A methionine on a loop of the bacterial protein septicolysin marks one side of this binding site. Beside the loop run helices that mix hydrophobic side chains with charged ones, and against this surface sits a helical minibinder of 74 residues.

The target: MKLAEALSLRADLQKRVAQLKGRLKDCSKVQEGDSPAEDVNELYKELDELLAQLESLIYRINATNIRTFLEEESLTQLIARKDVLTMRVSLMRELLEHVTEQDHRYSRQEIKMVRMIDVPELRMQLDLRSRDLRELDLAIQKLNWSVDLI

The starting binder: SDEALFEFMLDKMQEIVDAIGDPELQALLDKMKDQLERFKKGEGDPKAASLKMIDAFFDQVFKSADPDFFKRFQ

A model of the two together, with the target as the first chain:
Amino acid sequence: MKLAEALSLRADLQKRVAQLKGRLKDCSKVQEGDSPAEDVNELYKELDELLAQLESLIYRINATNIRTFLEEESLTQLIARKDVLTMRVSLMRELLEHVTEQDHRYSRQEIKMVRMIDVPELRMQLDLRSRDLRELDLAIQKLNWSVDLI
Amino acid sequence: SDEALFEFMLDKMQEIVDAIGDPELQALLDKMKDQLERFKKGEGDPKAASLKMIDAFFDQVFKSADPDFFKRFQ
Repeated sequence: MKLAEALSLRADLQKRVAQLKGRLKDCSKVQEGDSPAEDVNELYKELDELLAQLESLIYRINATNIRTFLEEESLTQLIARKDVLTMRVSLMRELLEHVTEQDHRYSRQEIKMVRMIDVPELRMQLDLRSRDLRELDLAIQKLNWSVDLI
Repeated sequence: SDEALFEFMLDKMQEIVDAIGDPELQALLDKMKDQLERFKKGEGDPKAASLKMIDAFFDQVFKSADPDFFKRFQ
């Protein structure tokens, strides 16, 4: 299967585990009343099977990520770069929003005198890094669809 | 104020340091806090130095990233 399909399957398995945990909680309450213990045992067996599949899939995804390269960077490195770039873009965006809030409290001339941070430069850097983030995300998505899970 | 904006930035960066738990990131953030205190006294290089320190911080975040930390986000 493709790496992208494996990521979707991991999400599905995680949802099924969460649903099964809820069913086990409900079954335990009914068992305290009148329900047979056999339904709880079958739910536990299903949970063990799902967790085994999830463990294997998580390992295979990670093994695929570290062995997949774009140029000289592994997919694991690209994902890390995307996550840090997301943090950077998020911070820059929050700073610009905060500057706008200060502008409502002070005159626009006062906001132009912010001496610790160059707001025009911050705006330009946010635009550049946001574009880099979009391009990186597209490159990762292309790899996810082109690479087979090992 | 300049001070309030920079403190807001440092608070957001502290959240990142706490999530990663890298002492080198904490040391870099502490250096940025020292630069704020120097700037309050009329010392130091203004706007361009602050953006360079932000860039150095995120370069360090990338270098210090635990592979297990970032694997959890795909």

All structures and effects here are computed rather than measured, with each effect read from a comparison of predicted interfaces. Every round makes its changes on the template, meaning the best binder so far.

Round 1 changes Q to W at position 74. This terminal glutamine rests on the target's L7 and I79 and hydrogen-bonds to R10, N65 and N144. The binder with W74 is predicted to match the template, which stays. The tryptophan only grazes target D83 and M87, so the original tail contacts appear dispensable.

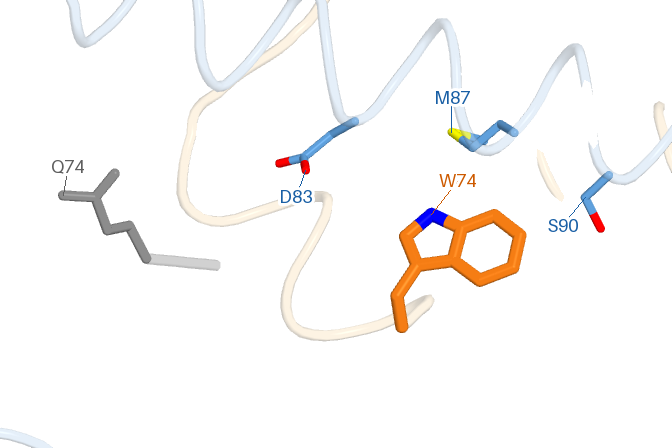
Q to W at position 74, with the old binder laid onto the new pose, the old side chain in gray, the new in orange and target D83, M87 and S90 in blue. In every panel, a dashed line is a polar contact in that particular model; the description keeps to bonds found in a majority of the models.

Round 2 changes F to P at position 8 and F to M at position 39. F8 lies against target E94, L95 and H98, and F39 against R115 and M116. The variant seems, in the prediction, to bind less strongly than the template. It has no reliable pose. Proline probably disturbs the first helix, though the two changes cannot be separated.

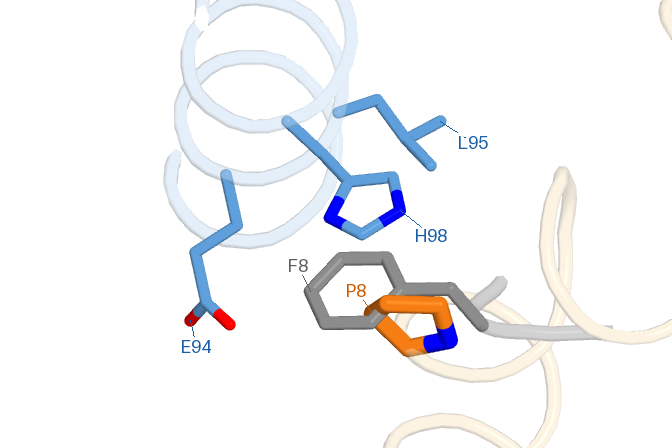
F to P at position 8, with the variant laid onto the earlier pose beside target E94, L95 and H98.

Round 3 changes V to I at position 61, where the valine touches target V84. For this change, predicted binding is lower. The binder's placement becomes uncertain, so contacts cannot explain the loss, although there may be little room for an extra carbon.

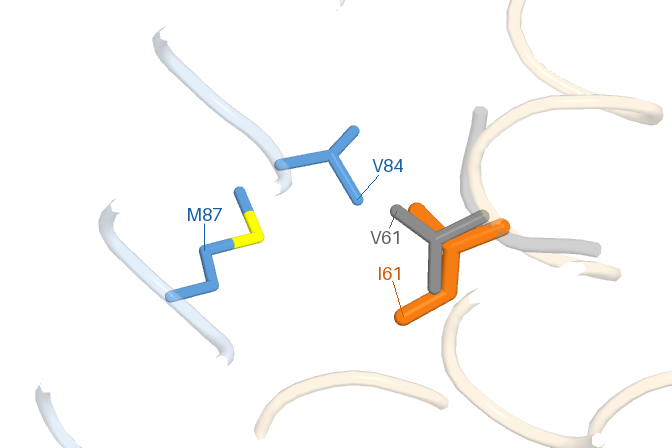
V to I at position 61, near target V84 and M87.

Round 4 changes F to I at position 70, whose ring covers target A80, D83 and V84. With isoleucine here, the target is expected to find the binder an essentially unchanged partner, and the template stays. I70 merely brushes target T76 and D83, suggesting that the ring's packing adds little.

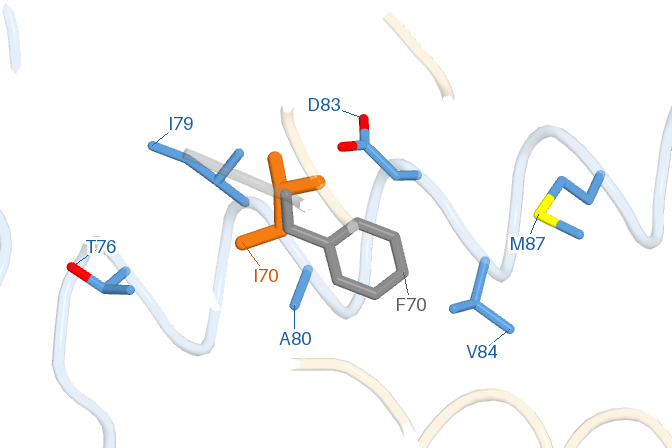
F to I at position 70, with target T76, A80, D83 and V84 among its neighbours.

Round 5 changes L to D at position 5 and F to G at position 62. L5 sits against target H98, V99 and I117, and F62 against A80, R81 and V84. This binder is predicted to outbind the template and takes its place. D5 keeps the V99 contact, hydrogen-bonds to H98 and forms a salt bridge with target R115, while G62 hardly reaches V84. A carboxylate plausibly suits those polar neighbours, but removing the bulky ring may also help.

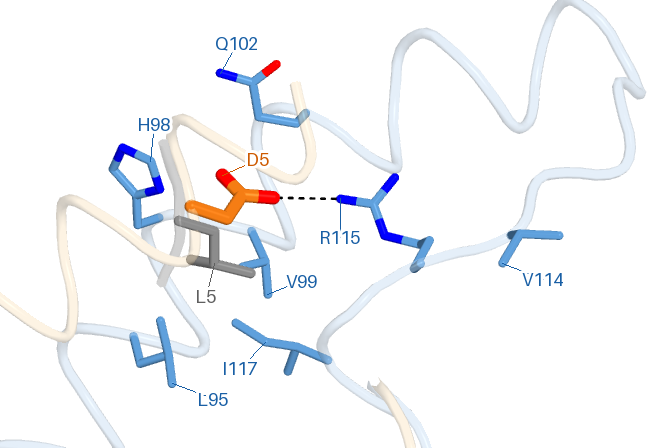
L to D at position 5, among target residues including H98, V99 and R115.

Round 6 changes F to L at position 8, where the ring still meets target E94, L95 and H98. The modelled variant appears to bind less strongly than the template. Leucine retains only H98, and the binder's D5 loses target V99, although its M9 gains L91. The broad aromatic ring probably spans this patch better.

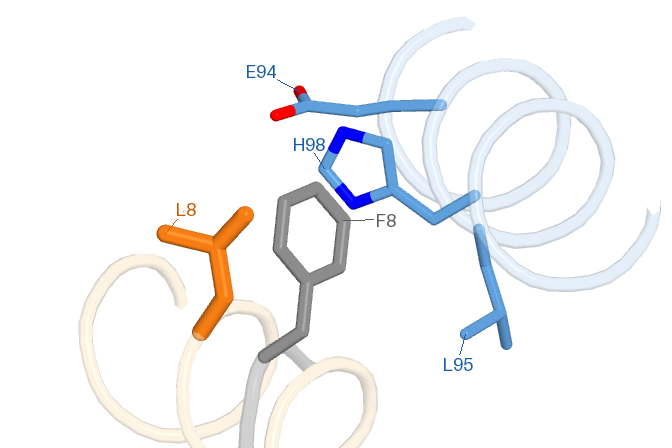
F to L at position 8, facing target E94, L95 and H98.

Round 7 changes D to L at position 5 and K to L at position 12. D5 engages target H98, V99 and R115, while K12 lies on L91 and pairs with E94. For these changes, computed binding is far lower. No dependable pose emerges. The loss of the salt bridges is a possible cause, but this round isolates neither change.

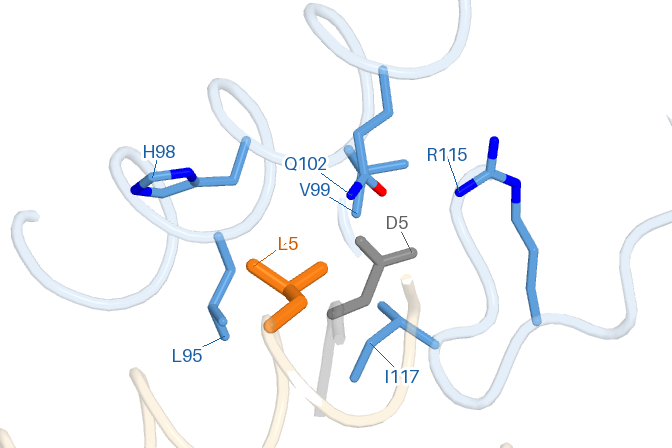
D to L at position 5, near target H98, V99, R115 and I117.

Round 8 changes P to L at position 46, a loop residue touching target M116, the methionine that marks the site. With leucine here, the target is predicted to find a tighter partner, and this becomes the template. L46 still touches M116, while the binder's K47 gains target V114, I54 gains L91 and K12 packs against E94. Its L36 and Q74 give up some contact. Releasing proline's backbone constraint may let the binder settle more favorably.

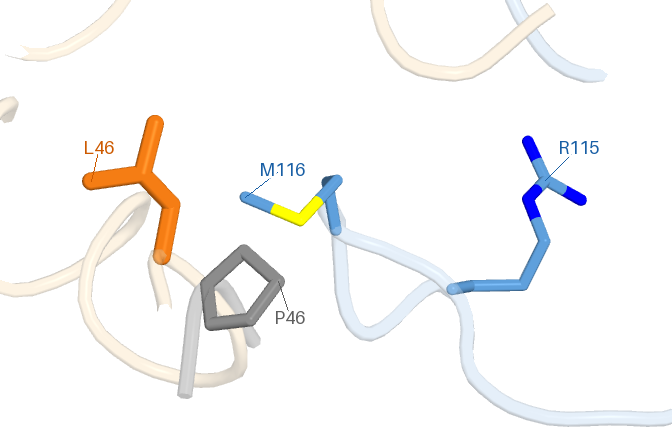
P to L at position 46, beside target R115 and M116.

Round 9 changes D to W at position 55, where aspartate forms salt bridges with target R88 and R129. The binder with W55 is predicted to underperform the template by a wide margin. It cannot be placed with confidence. The likely reason is that a bulky, neutral ring cannot offset the arginines' positive charge.

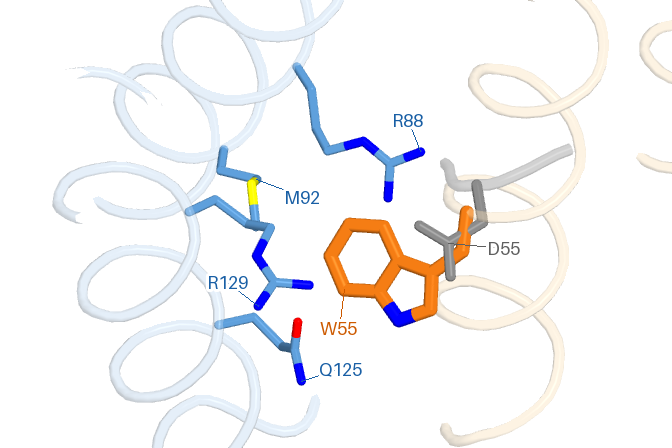
D to W at position 55, with target R88, M92, Q125 and R129.

Round 10 changes D to A at position 34, which has no lasting contact with the target. The variant seems, as modelled, to bind about as strongly as the template, and is not kept. Alanine also stays off the interface, which probably explains the result despite small shifts in packing elsewhere.

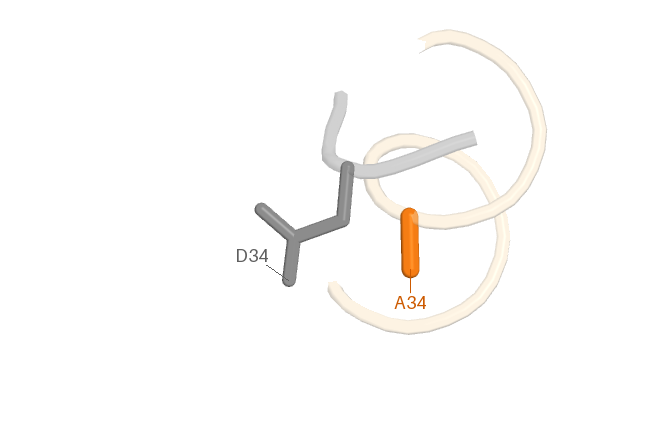
D to A at position 34, with no target residue near enough to draw.

Round 11 changes F to K at position 70, whose ring now lies on target D83, V84 and M87. For this change, predicted binding is steady, and the template stays. Lysine finds no consistent partner. As with isoleucine, losing the ring seems to cost little.

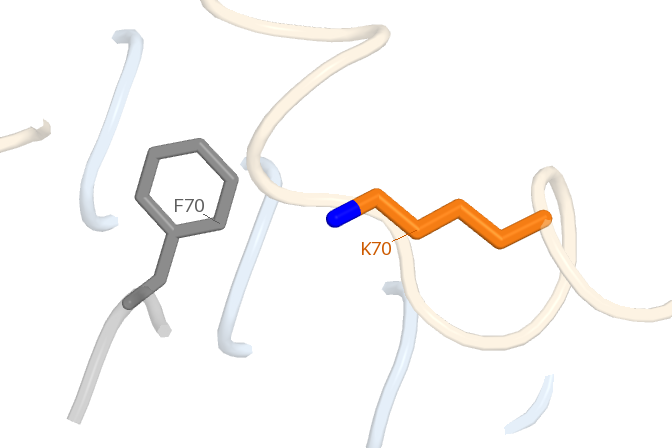
F to K at position 70, with the old binder laid onto the new pose and no target residue in range.

Round 12 changes F to E at position 58, which nestles among target V84, M87, R88 and L91. If glutamate is built in, the target is expected to find a far looser partner. The pose becomes unreliable. Presumably a charge is costly in this largely hydrophobic patch, even with R88 nearby, and the ring's packing is lost too.

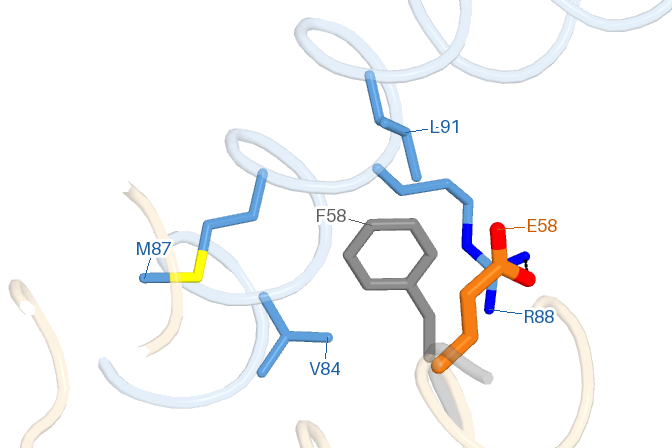
F to E at position 58, amid target V84, M87, R88 and L91.

Round 13 changes L to R at position 46, where leucine touches target M116. The binder with R46 is predicted to outbind the template and replaces it. Arginine reaches target M113 as well as M116. The binder's E3 and L36 also gain M116, and its D2 adds a hydrogen bond to the backbone of target I117. Since R46 forms no salt bridge, its length may matter more than its charge.

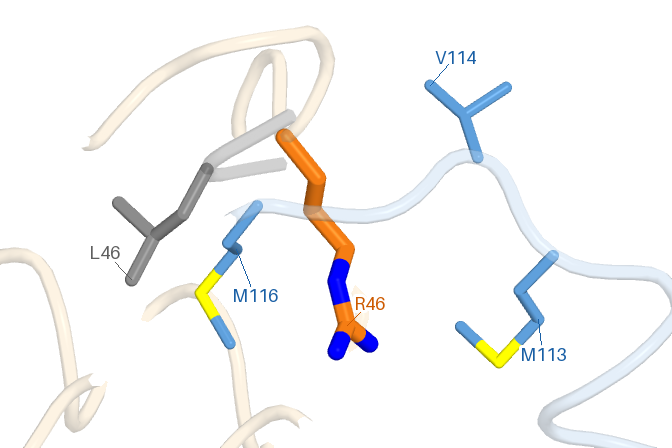
L to R at position 46, alongside target M113, V114 and M116.

Round 14 changes D to S at position 2. The aspartate leans on target R115 and M116 and hydrogen-bonds to the backbone of M116 and I117. In the prediction, the variant seems to bind less strongly than the template. Serine bonds to the backbone of target V114 and M116, but the binder's E3 and R46 lose M116, and K12 loses E94. Aspartate may hold the target loop in a better arrangement.

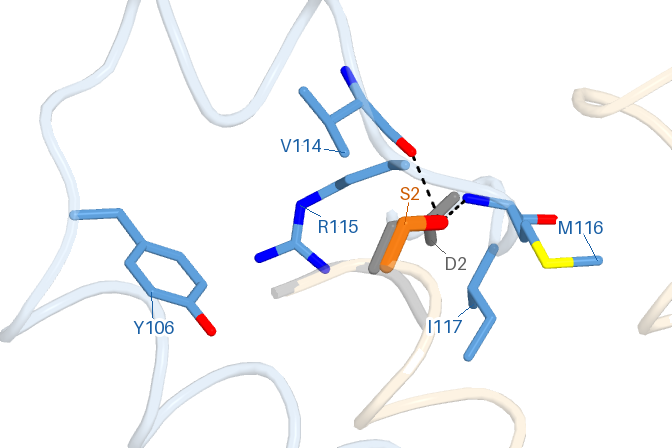
D to S at position 2, with target Y106 and V114 through I117.

Round 15 changes R to H at position 72, a tail residue without a steady target partner. For this change, computed binding is about level, and the template stays. Histidine only skims target N62, probably too lightly to matter.

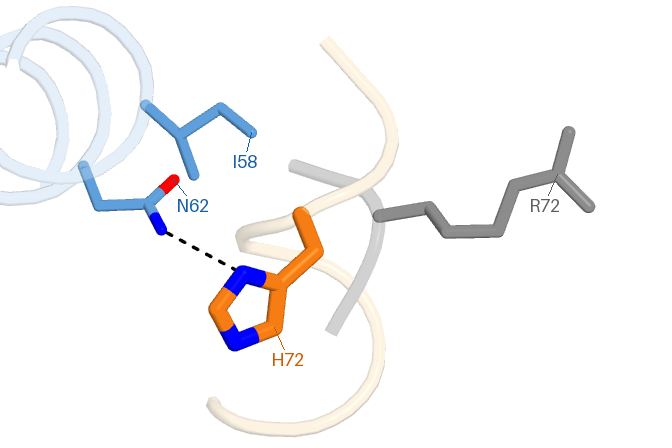
R to H at position 72, near target I58 and N62.

Round 16 changes K to L at position 12, where lysine lies along target L91 and E94. The target is expected to find this an essentially unchanged partner, so lysine stays. Leucine keeps both contacts and adds target L95, while the binder's D2 loses its bond to I117 and F8 loses E94. Charge seems unnecessary here. That points toward position 5 as the trouble in round 7, though the template was different then.

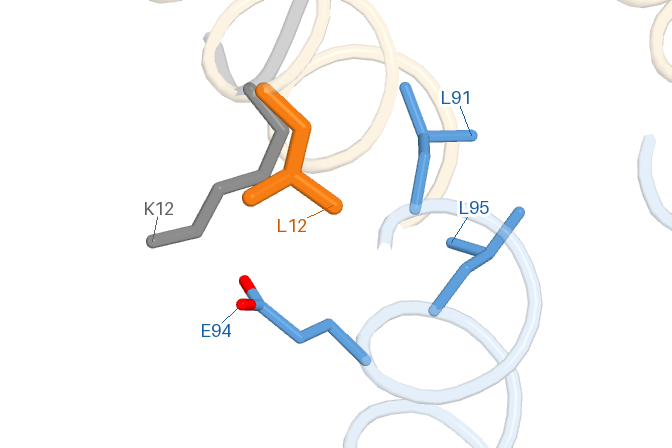
K to L at position 12, against target L91, E94 and L95.

Round 17 changes F to W at position 6 and I to L at position 16. F6 rests on target M116, and I16 lightly meets M87 and L91. This binder is predicted to fall far short of the template. W6 still touches M116 and L16 grazes M87, but the binder's D2, E3 and A48 lose contacts with target I117, M116 and R115, respectively. The larger ring may displace the target loop, although either change could be responsible.

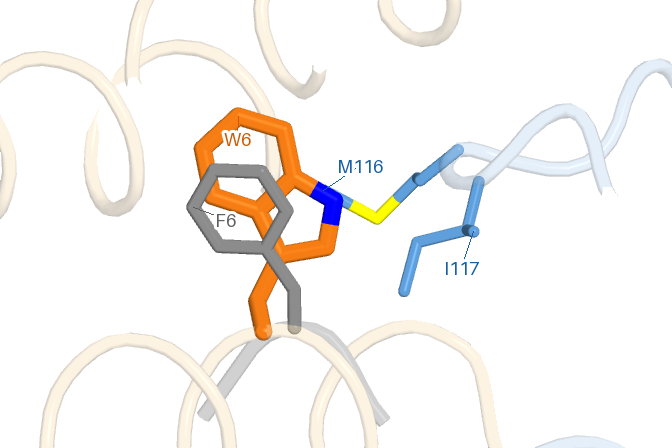
F to W at position 6, beside target M116 and I117.

Round 18 changes I to W at position 16 and Q to M at position 74. I16 just reaches target M87 and L91, while Q74 contacts L7, R10, N65 and I79. The modelled variant appears to bind much less strongly than the template. W16 packs against M87 and L91, M74 has no stable contact, and the binder's E3 and A48 again lose their hold on the target loop. Because position 74 tolerates tryptophan in round 1, bulk at position 16 is a reasonable but unproven suspect.

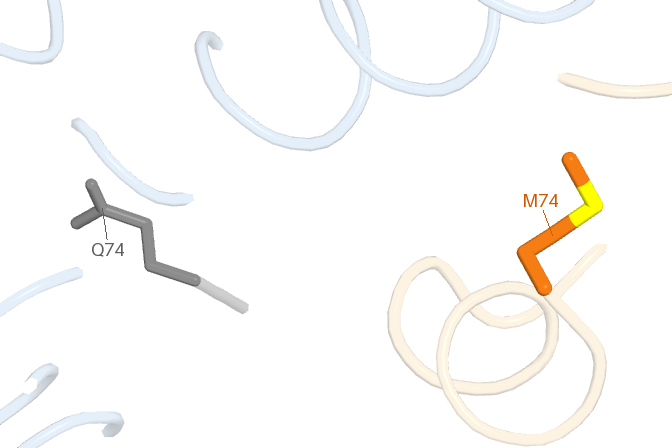
Q to M at position 74, with the old binder laid onto the new pose and no target residue close enough to show.

The best design overall is the template from round 13: SDEADFEFMLDKMQEIVDAIGDPELQALLDKMKDQLERFKKGEGDRKAASLKMIDAFFDQVGKSADPDFFKRFQ

It differs from the start by L to D at position 5, P to R at position 46 and F to G at position 62. Its predicted binding is far better than the start's, and its interface is modelled with confidence.

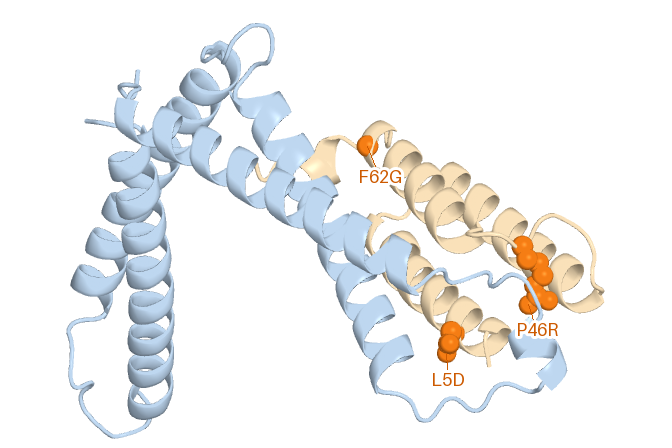
The whole final complex, with the target pale blue, the binder pale orange and side chains that differ from the start as orange spheres.

The predictions favor a binder that surrounds the target's M116 and hydrogen-bonds to the backbone of its loop. On the binder, this means aspartate rather than serine at position 2, a long side chain such as arginine at 46, packing from F6, L36 and F39, and backbone pairing through positions 48 to 50. Along the target's helices, they favor phenylalanine at binder positions 8 and 58, aspartate at 55 facing target R88 and R129, and valine over isoleucine at 61. Aspartate at 5 and glycine at 62 are favored as a pair.

Binder positions 12, 34, 70, 72 and 74 tolerate the single changes tried. The predictions argue against a negative charge at 58, a bulky neutral residue at 55, a smaller side chain at 8, and the paired changes that bring tryptophan to 6 or 16 and loosen the binder's modelled grip on the target loop.